# Fitting a minibinder to ferrous iron transport protein A

This site on ferrous iron transport protein A from Clostridiaceae posed a mixed chemical problem: an exposed strand offered backbone hydrogen bonds, while the nonpolar surface beside it was bordered by charged arginines. All structures and effects on binding were computed, not measured.

Target sequence: MKNPVLTLDKVPVDNIAKVIKIYSNNLSKQRLLDLGLVEGTLIKVLRKSAWGDPTAYIIRDTCIALRCEEAQNIEVILWD

Starting minibinder: HPRYFRIAFLDNPLDDDAIDFFMDFFDDLGAEEATVTVKVGDDEKEKKLNKEEFREYLEELKEEEFDILIINFPIPPQ

Backbone model:
Amino acid sequence: MKNPVLTLDKVPVDNIAKVIKIYSNNLSKQRLLDLGLVEGTLIKVLRKSAWGDPTAYIIRDTCIALRCEEAQNIEVILWD
Amino acid sequence: HPRYFRIAFLDNPLDDDAIDFFMDFFDDLGAEEATVTVKVGDDEKEKKLNKEEFREYLEELKEEEFDILIINFPIPPQ
């Protein structure tokens, strides 16, 4: 294991992470799946708000804004 | 052809921090309008709003529950 596992909320801006596991509740998980966020998905952190929440993430050609409480349910590794 | 920057927001309630976050995108993209889609269950409502209408609509949404909020900002062609 080259990179540690961390939660998505801890990935710095401009970094890319790969989704390992999604612990979100069933409803939230279904919404994320509908937007294309699944295990193995690459996510780029686009920008954080001045207040720290929400954060904008890029998945393919779609931006998803997530609050920290939702992002912390998504396990990732930093992607080279 | 026109390009769009699309943002999906999954959680309610919408609060002032989230609204300010979306207003920053409106300003940064130089947009004159945005299309807002609100999904609740199988229902979907779409509005095309200028900047002032956009903020007012998001303020109204603070009192509402939604499953998905989608905002499309047009990006002028190069």

Initially, the binder's first strand paired with target Cys63 and Ala65, the following loop met target Arg67, and its first helix lay against target Arg47 and Pro54. Each round mutated the best design so far and was compared with it.

## Round 1: Y4I, A8I, D11S, L14M

Binder Ala8, in the pairing strand, touched target Leu35. In the loop, Asp11 sat near target Glu69 and Glu70, and Leu14 grazed target Arg67; Tyr4 had no stable contact. The mutations were predicted to strengthen binding and were kept. Ile8 additionally reached target Thr62, while Ser11 hydrogen-bonded to target Arg67 and Glu70. Fuller packing and relief of charge repulsion may both have contributed.

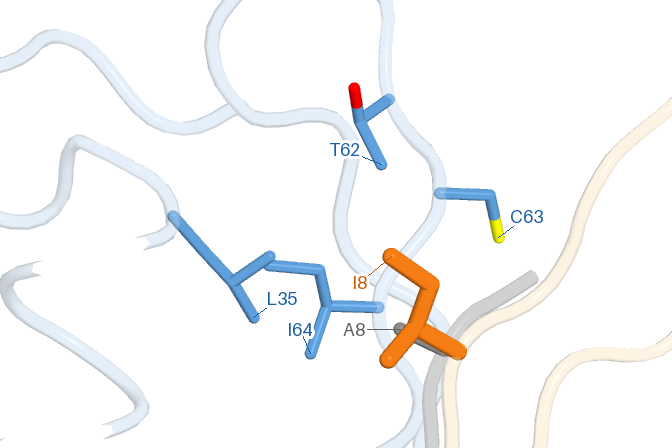
A8I is shown with target Leu35, Thr62 and Cys63 (old side chain gray, new orange, target blue). Throughout, dashed lines are the polar contacts of just the one model drawn; the text counts only contacts that most of the models share.

## Round 2: D17Y, F21E, D24K, D28S

Along the binder helix, Asp17 touched target Trp51, Phe21 covered the patch around target Pro54, Asp24 grazed target Arg47, and Asp28 formed a salt bridge with that arginine. Predicted binding weakened sharply, and the set was dropped. No reliable pose emerged; placing charge on a largely nonpolar patch and removing the bridge were plausible causes.

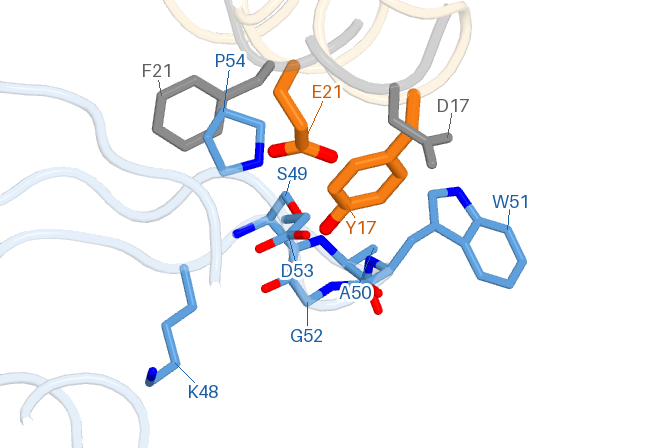
F21E and D17Y are overlaid on the earlier pose near target Trp51 and Pro54.

## Round 3: F9R, D28E

Binder Phe9 rested on target Pro54 and Ala65, and Asp28 paired with target Arg47. These mutations were predicted to weaken binding greatly and were discarded. The binder could not be placed confidently. Replacing a packed ring with a charge seemed the likelier cause, although it was not tested alone.

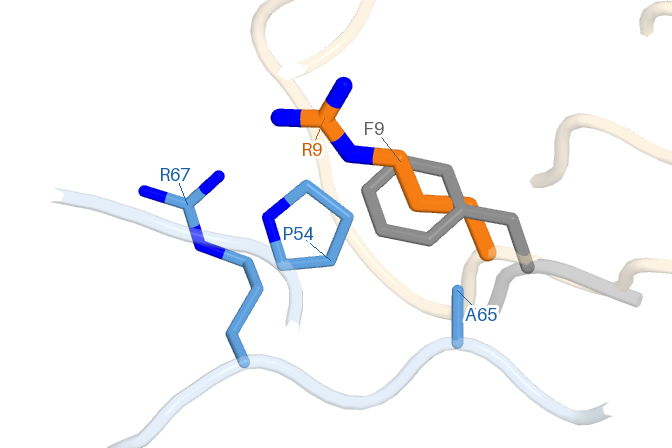
F9R is shown with target Pro54, Ala65 and Arg67.

## Round 4: I7F, I8M

In the binder strand, Ile7 touched target Cys63, and Ile8 touched target Leu35 and Thr62. Modelled binding weakened, so both isoleucines stayed. Phe7 still met Cys63, while Met8 kept the backbone pairing but lost Thr62. Isoleucine's branched side chain, which favors strands, may have fitted better.

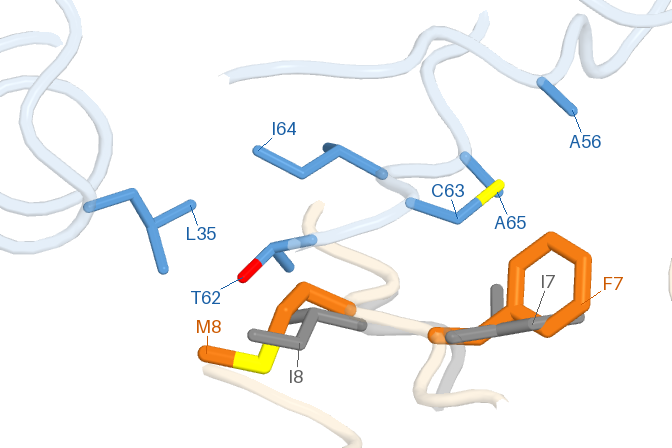
I8M and I7F appear beside target Leu35, Thr62 and Cys63.

## Round 5: P13K, F21L, E33S, D43K

The backbone of binder Pro13 bonded to target Arg67, and Phe21 spanned target Arg47, Ser49, Pro54, Thr55 and Ala56. Binder Glu33 and Asp43 made no lasting contact. This combination was predicted to strengthen binding and was carried forward. Lys13 kept the bond, and Leu21 released Thr55 and Ala56. Binder Leu10 gained packing with target Ile64 and Leu66 and a backbone bond to Ala65, although Ser11 lost some contact with Arg67. The smaller Leu21 perhaps let the loop settle differently.

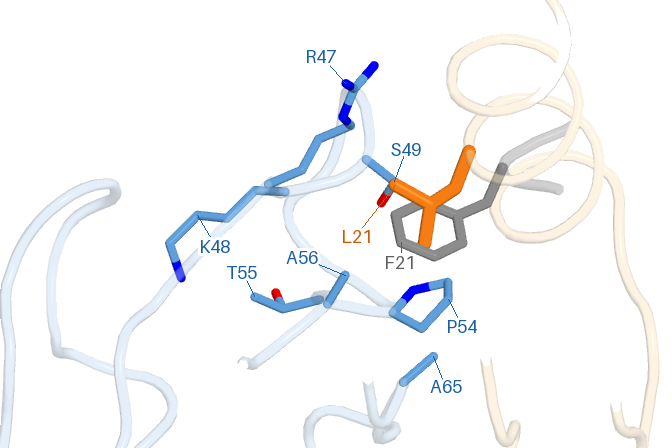
F21L is shown with target Arg47, Ser49, Pro54 and Ala56.

## Round 6: I7V, I8Y, K13Q, F25E

Binder Ile7 and Ile8 lined the target strand, Lys13 bonded to target Arg67, and Phe25 covered target Leu46, Arg47 and Ala56. The mutations weakened predicted binding and were not kept. Val7, Tyr8 and Gln13 preserved their positions' contacts, but Glu25 traded packing for a salt bridge to Arg47, probably a poor exchange.

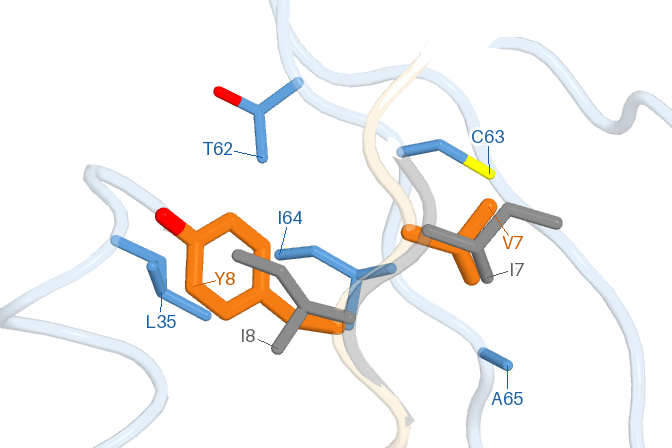
I8Y and I7V appear beside target Leu35, Thr62 and Cys63.

## Round 7: D15L, D24F, D67Y, I68V

Binder Asp15 formed a salt bridge with target Arg67, and Asp24 grazed target Arg47. On the binder's fourth strand, Asp67 and Ile68 engaged target Arg31. A large weakening of binding was predicted, and the variant was rejected. Its pose was uncertain, but stripping acids from around the target's arginines may have cost electrostatic attraction.

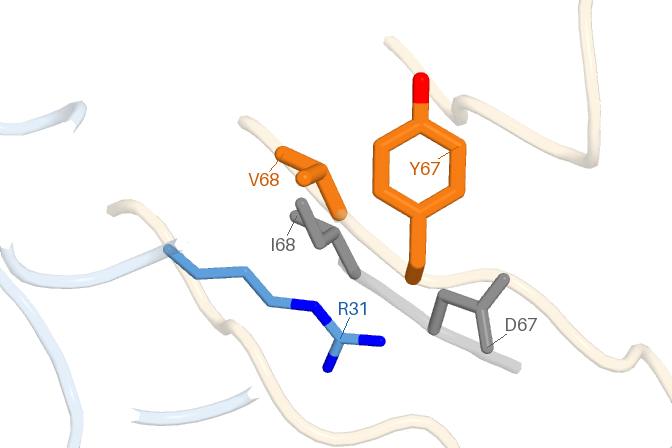
D67Y and I68V are shown with target Arg31.

## Round 8: D15N, D17E, F22I, I68K

Binder Asp15, Asp17, Phe22 and Ile68 contacted target Arg67, Trp51, Ala65 and Arg31, respectively. Computed binding weakened severely, so the set was abandoned. Without a dependable pose, the neutralized Asp15, the missing ring and a lysine near Arg31 all remained possible explanations.

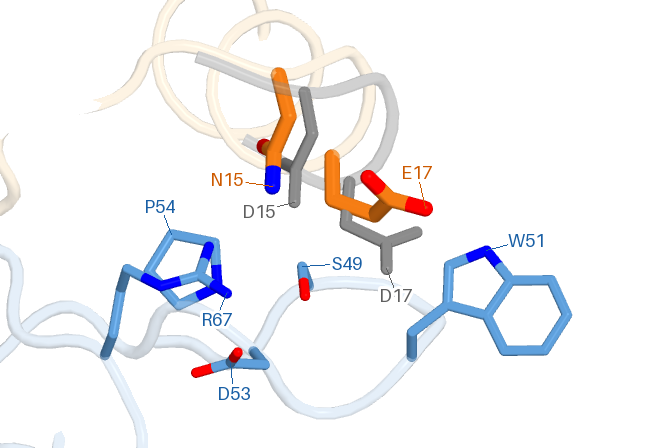
D17E and D15N appear with target Trp51, Asp53 and Arg67.

## Round 9: L10A, D17I

Binder Leu10 nestled among target Leu32, Leu35, Ile64 and Leu66, while Asp17 touched target Trp51. The pair was predicted to weaken binding and was dropped. Ile17 still met Trp51, but Ala10 retained only its backbone bond to target Ala65, suggesting that a methyl group was too small for this hydrophobic cluster.

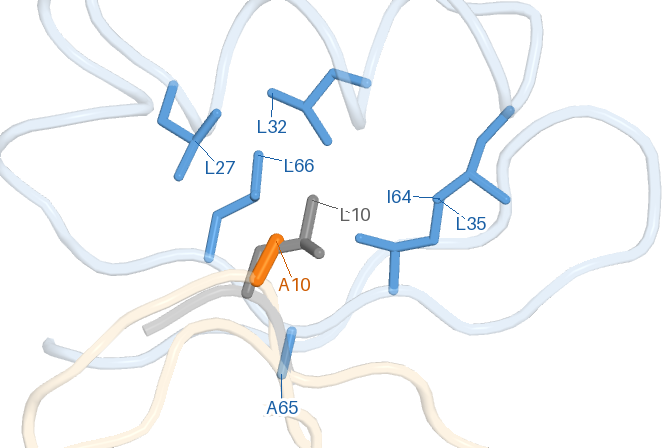
L10A is shown among target Leu32, Leu35, Ile64 and Leu66.

## Round 10: F5V, L21F, F22V, D67T

Binder Phe5, Leu21, Phe22 and Asp67 met target Cys63, the Pro54 patch, Ala65 and Arg31, respectively. Predicted binding became far weaker, and nothing was retained. Phe21 spread across more of the target, but Val5, Val22 and Thr67 made no stable contact, and Ile8 lost its backbone bond to Cys63. Shortening these side chains together probably loosened the interface.

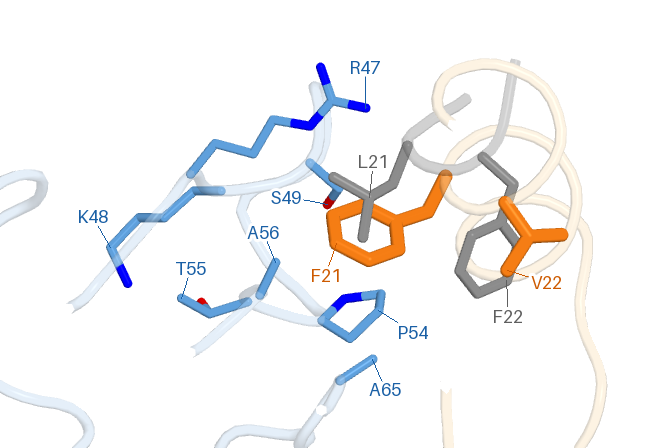
L21F and F22V appear with target Pro54, Ala56 and Ala65.

## Round 11: I8W, L21W, D28P, D67Y

Binder Ile8 and Leu21 lay against target Leu35 and Pro54, respectively, while Asp28 and Asp67 formed salt bridges with target Arg47 and Arg31. The set was predicted to weaken binding greatly and was discarded. The new rings found contacts, but Pro28 made none, and binder Ala18, Phe22 and Phe25 lost packing. Added bulk and a helix-breaking proline may have displaced the helix.

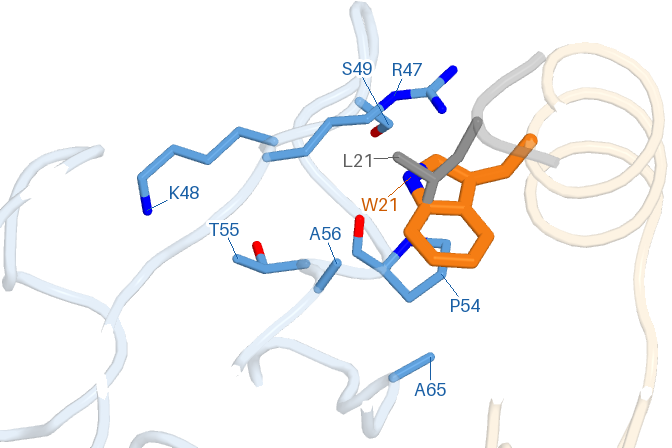
L21W is shown with target Ser49, Pro54, Ala56 and Ala65.

## Round 12: D17M, L21N

Binder Asp17 touched target Trp51, and Leu21 touched target Arg47, Ser49 and Pro54. Modelled binding weakened sharply, so neither mutation was kept. Met17 reached target Trp51 and Asp53, whereas Asn21 offered only a hydrogen bond to the Pro54 backbone. That bond apparently could not replace leucine's packing.

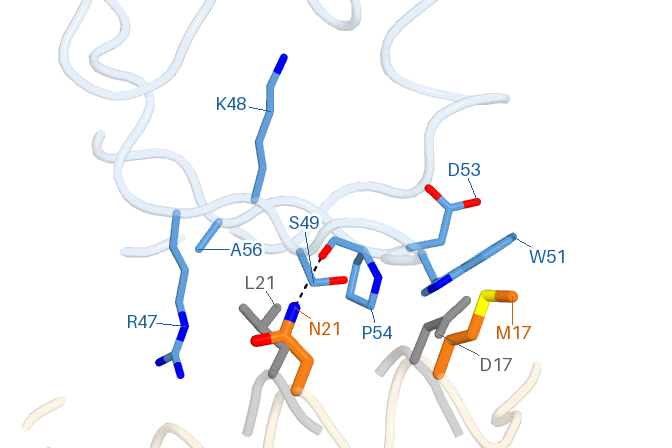
L21N and D17M appear with target Trp51, Asp53 and Pro54.

## Round 13: F9L, A18L, F25L, I68A

Binder Phe9 and Ala18 met target Pro54, Phe25 covered target Leu46, Arg47 and Ala56, and Ile68 touched target Arg31. Much weaker binding was predicted, and the variant was set aside. Leu18 kept its contact, but Leu9 only brushed target Ala65, Leu25 held only Arg47, and Ala68 disengaged. The binder loop also lost hydrogen bonds. Leucine probably lacked the rings' reach.

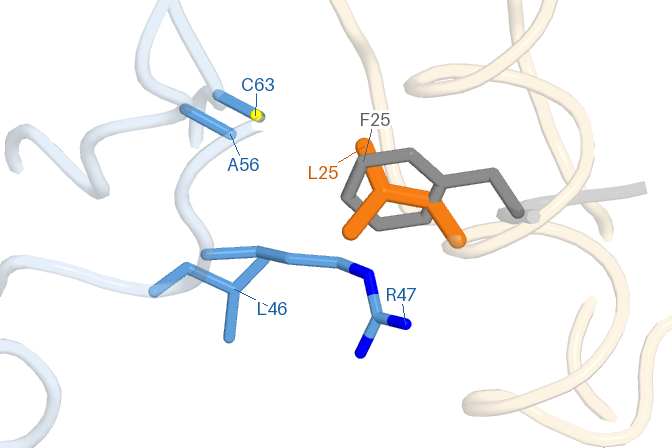
F25L is shown with target Leu46, Arg47 and Ala56.

## Round 14: I8D, D17Q, A18Q, F25H

The contacts of binder Ile8, Asp17, Ala18 and Phe25 included target Leu35, Trp51, Pro54 and Leu46, respectively. These mutations were predicted to weaken binding severely and were rejected. No trustworthy pose resulted, possibly because polar groups are costly to bury against nonpolar surfaces.

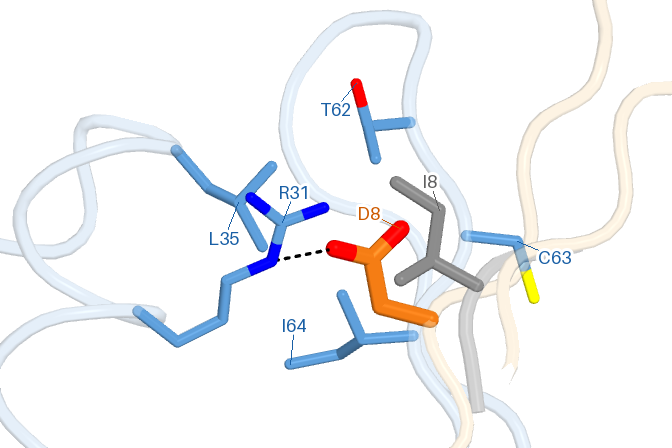
I8D appears beside target Arg31, Leu35 and Thr62.

## Round 15: I7L, I8V, S11T, D67L

Binder Ile7 and Ile8 lined the target strand, Ser11 hydrogen-bonded to target Arg67, and binder Asp67 paired with target Arg31. Computed binding weakened, leaving the best design so far unchanged. Leu7 still touched target Cys63, but Val8 lost target Thr62, Thr11 exchanged its hydrogen bond for packing, and Leu67 scarcely reached Arg31. These losses may have added up.

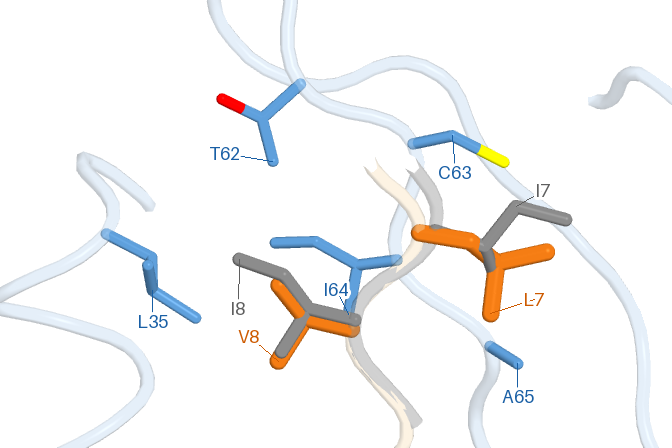
I8V and I7L are shown with target Leu35, Thr62 and Cys63.

## Round 16: K13Q, L21E

Binder Lys13 bonded through its backbone to target Arg67, and Leu21 lay on target Arg47, Ser49 and Pro54. The pair was predicted to weaken binding and was not adopted. Gln13 kept the bond, while Glu21 still touched Ser49 and Pro54 and formed a salt bridge with Arg47. The bridge may not have repaid the cost of partly burying a charge.

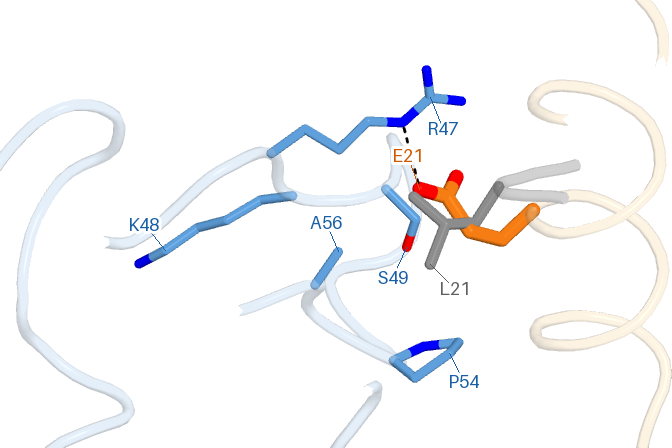
L21E appears with target Arg47, Ser49 and Pro54.

## Round 17: D17N, I68M

Binder Asp17 rested against target Trp51, and Ile68 against target Arg31. Predicted binding strengthened, and both mutations were kept. Asn17 only skimmed the Trp51 loop, Met68 hardly reached Arg31, and binder Asp67 lost its salt bridge. The contacts did not explain the gain.

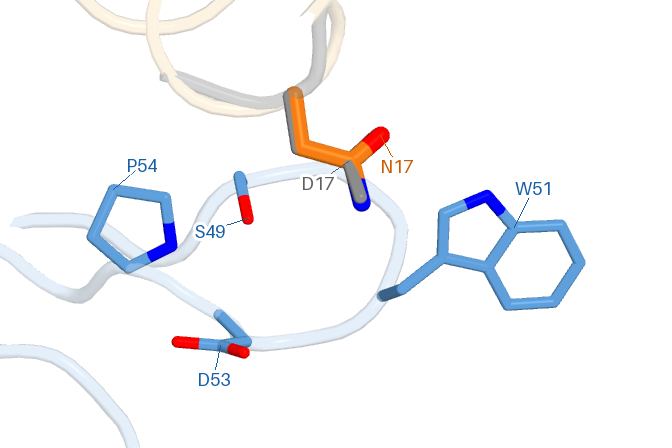
D17N is shown with target Ser49, Trp51, Asp53 and Pro54.

## The resulting design and what the predictions favored

The best design overall carried Y4I, A8I, D11S, P13K, L14M, D17N, F21L, E33S, D43K and I68M. It was predicted to bind far more strongly than the starting design, through a confidently modelled interface.

Final sequence: HPRIFRIIFLSNKMDDNAIDLFMDFFDDLGAESATVTVKVGDKEKEKKLNKEEFREYLEELKEEEFDMLIINFPIPPQ

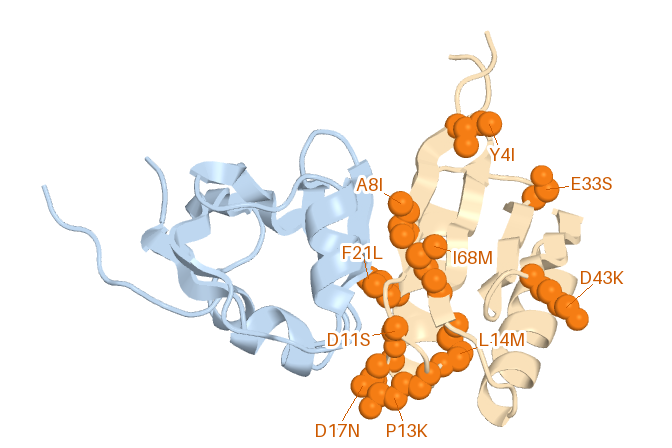
The final complex is shown with the target pale blue, the binder pale orange and mutated side chains as orange spheres.

Because mutations came in groups, preferences at single positions remained inferences. The predictions favored a binder strand paired with target Cys63 and Ala65, supported by the hydrophobic side chains of binder Phe5, Ile7, Ile8, Phe9 and Leu10. On the binder helix, they favored a medium-sized nonpolar Leu21 against target Pro54, with aromatic Phe22 and Phe25 covering target Ala65 and Leu46. At the rim, acidic binder Asp15 and Asp28 matched target Arg67 and Arg47, and the small, neutral Ser11 added a hydrogen bond.

The predictions argued against putting charged or polar side chains at binder positions 8, 9, 21 and 25, crowding positions 8 and 21 with large rings, shrinking Leu10 or Phe9, Phe22 and Phe25, and removing Asp15 or Asp28. Designs that traded nonpolar packing at position 21 or 25 for a polar bond were consistently predicted to bind more weakly.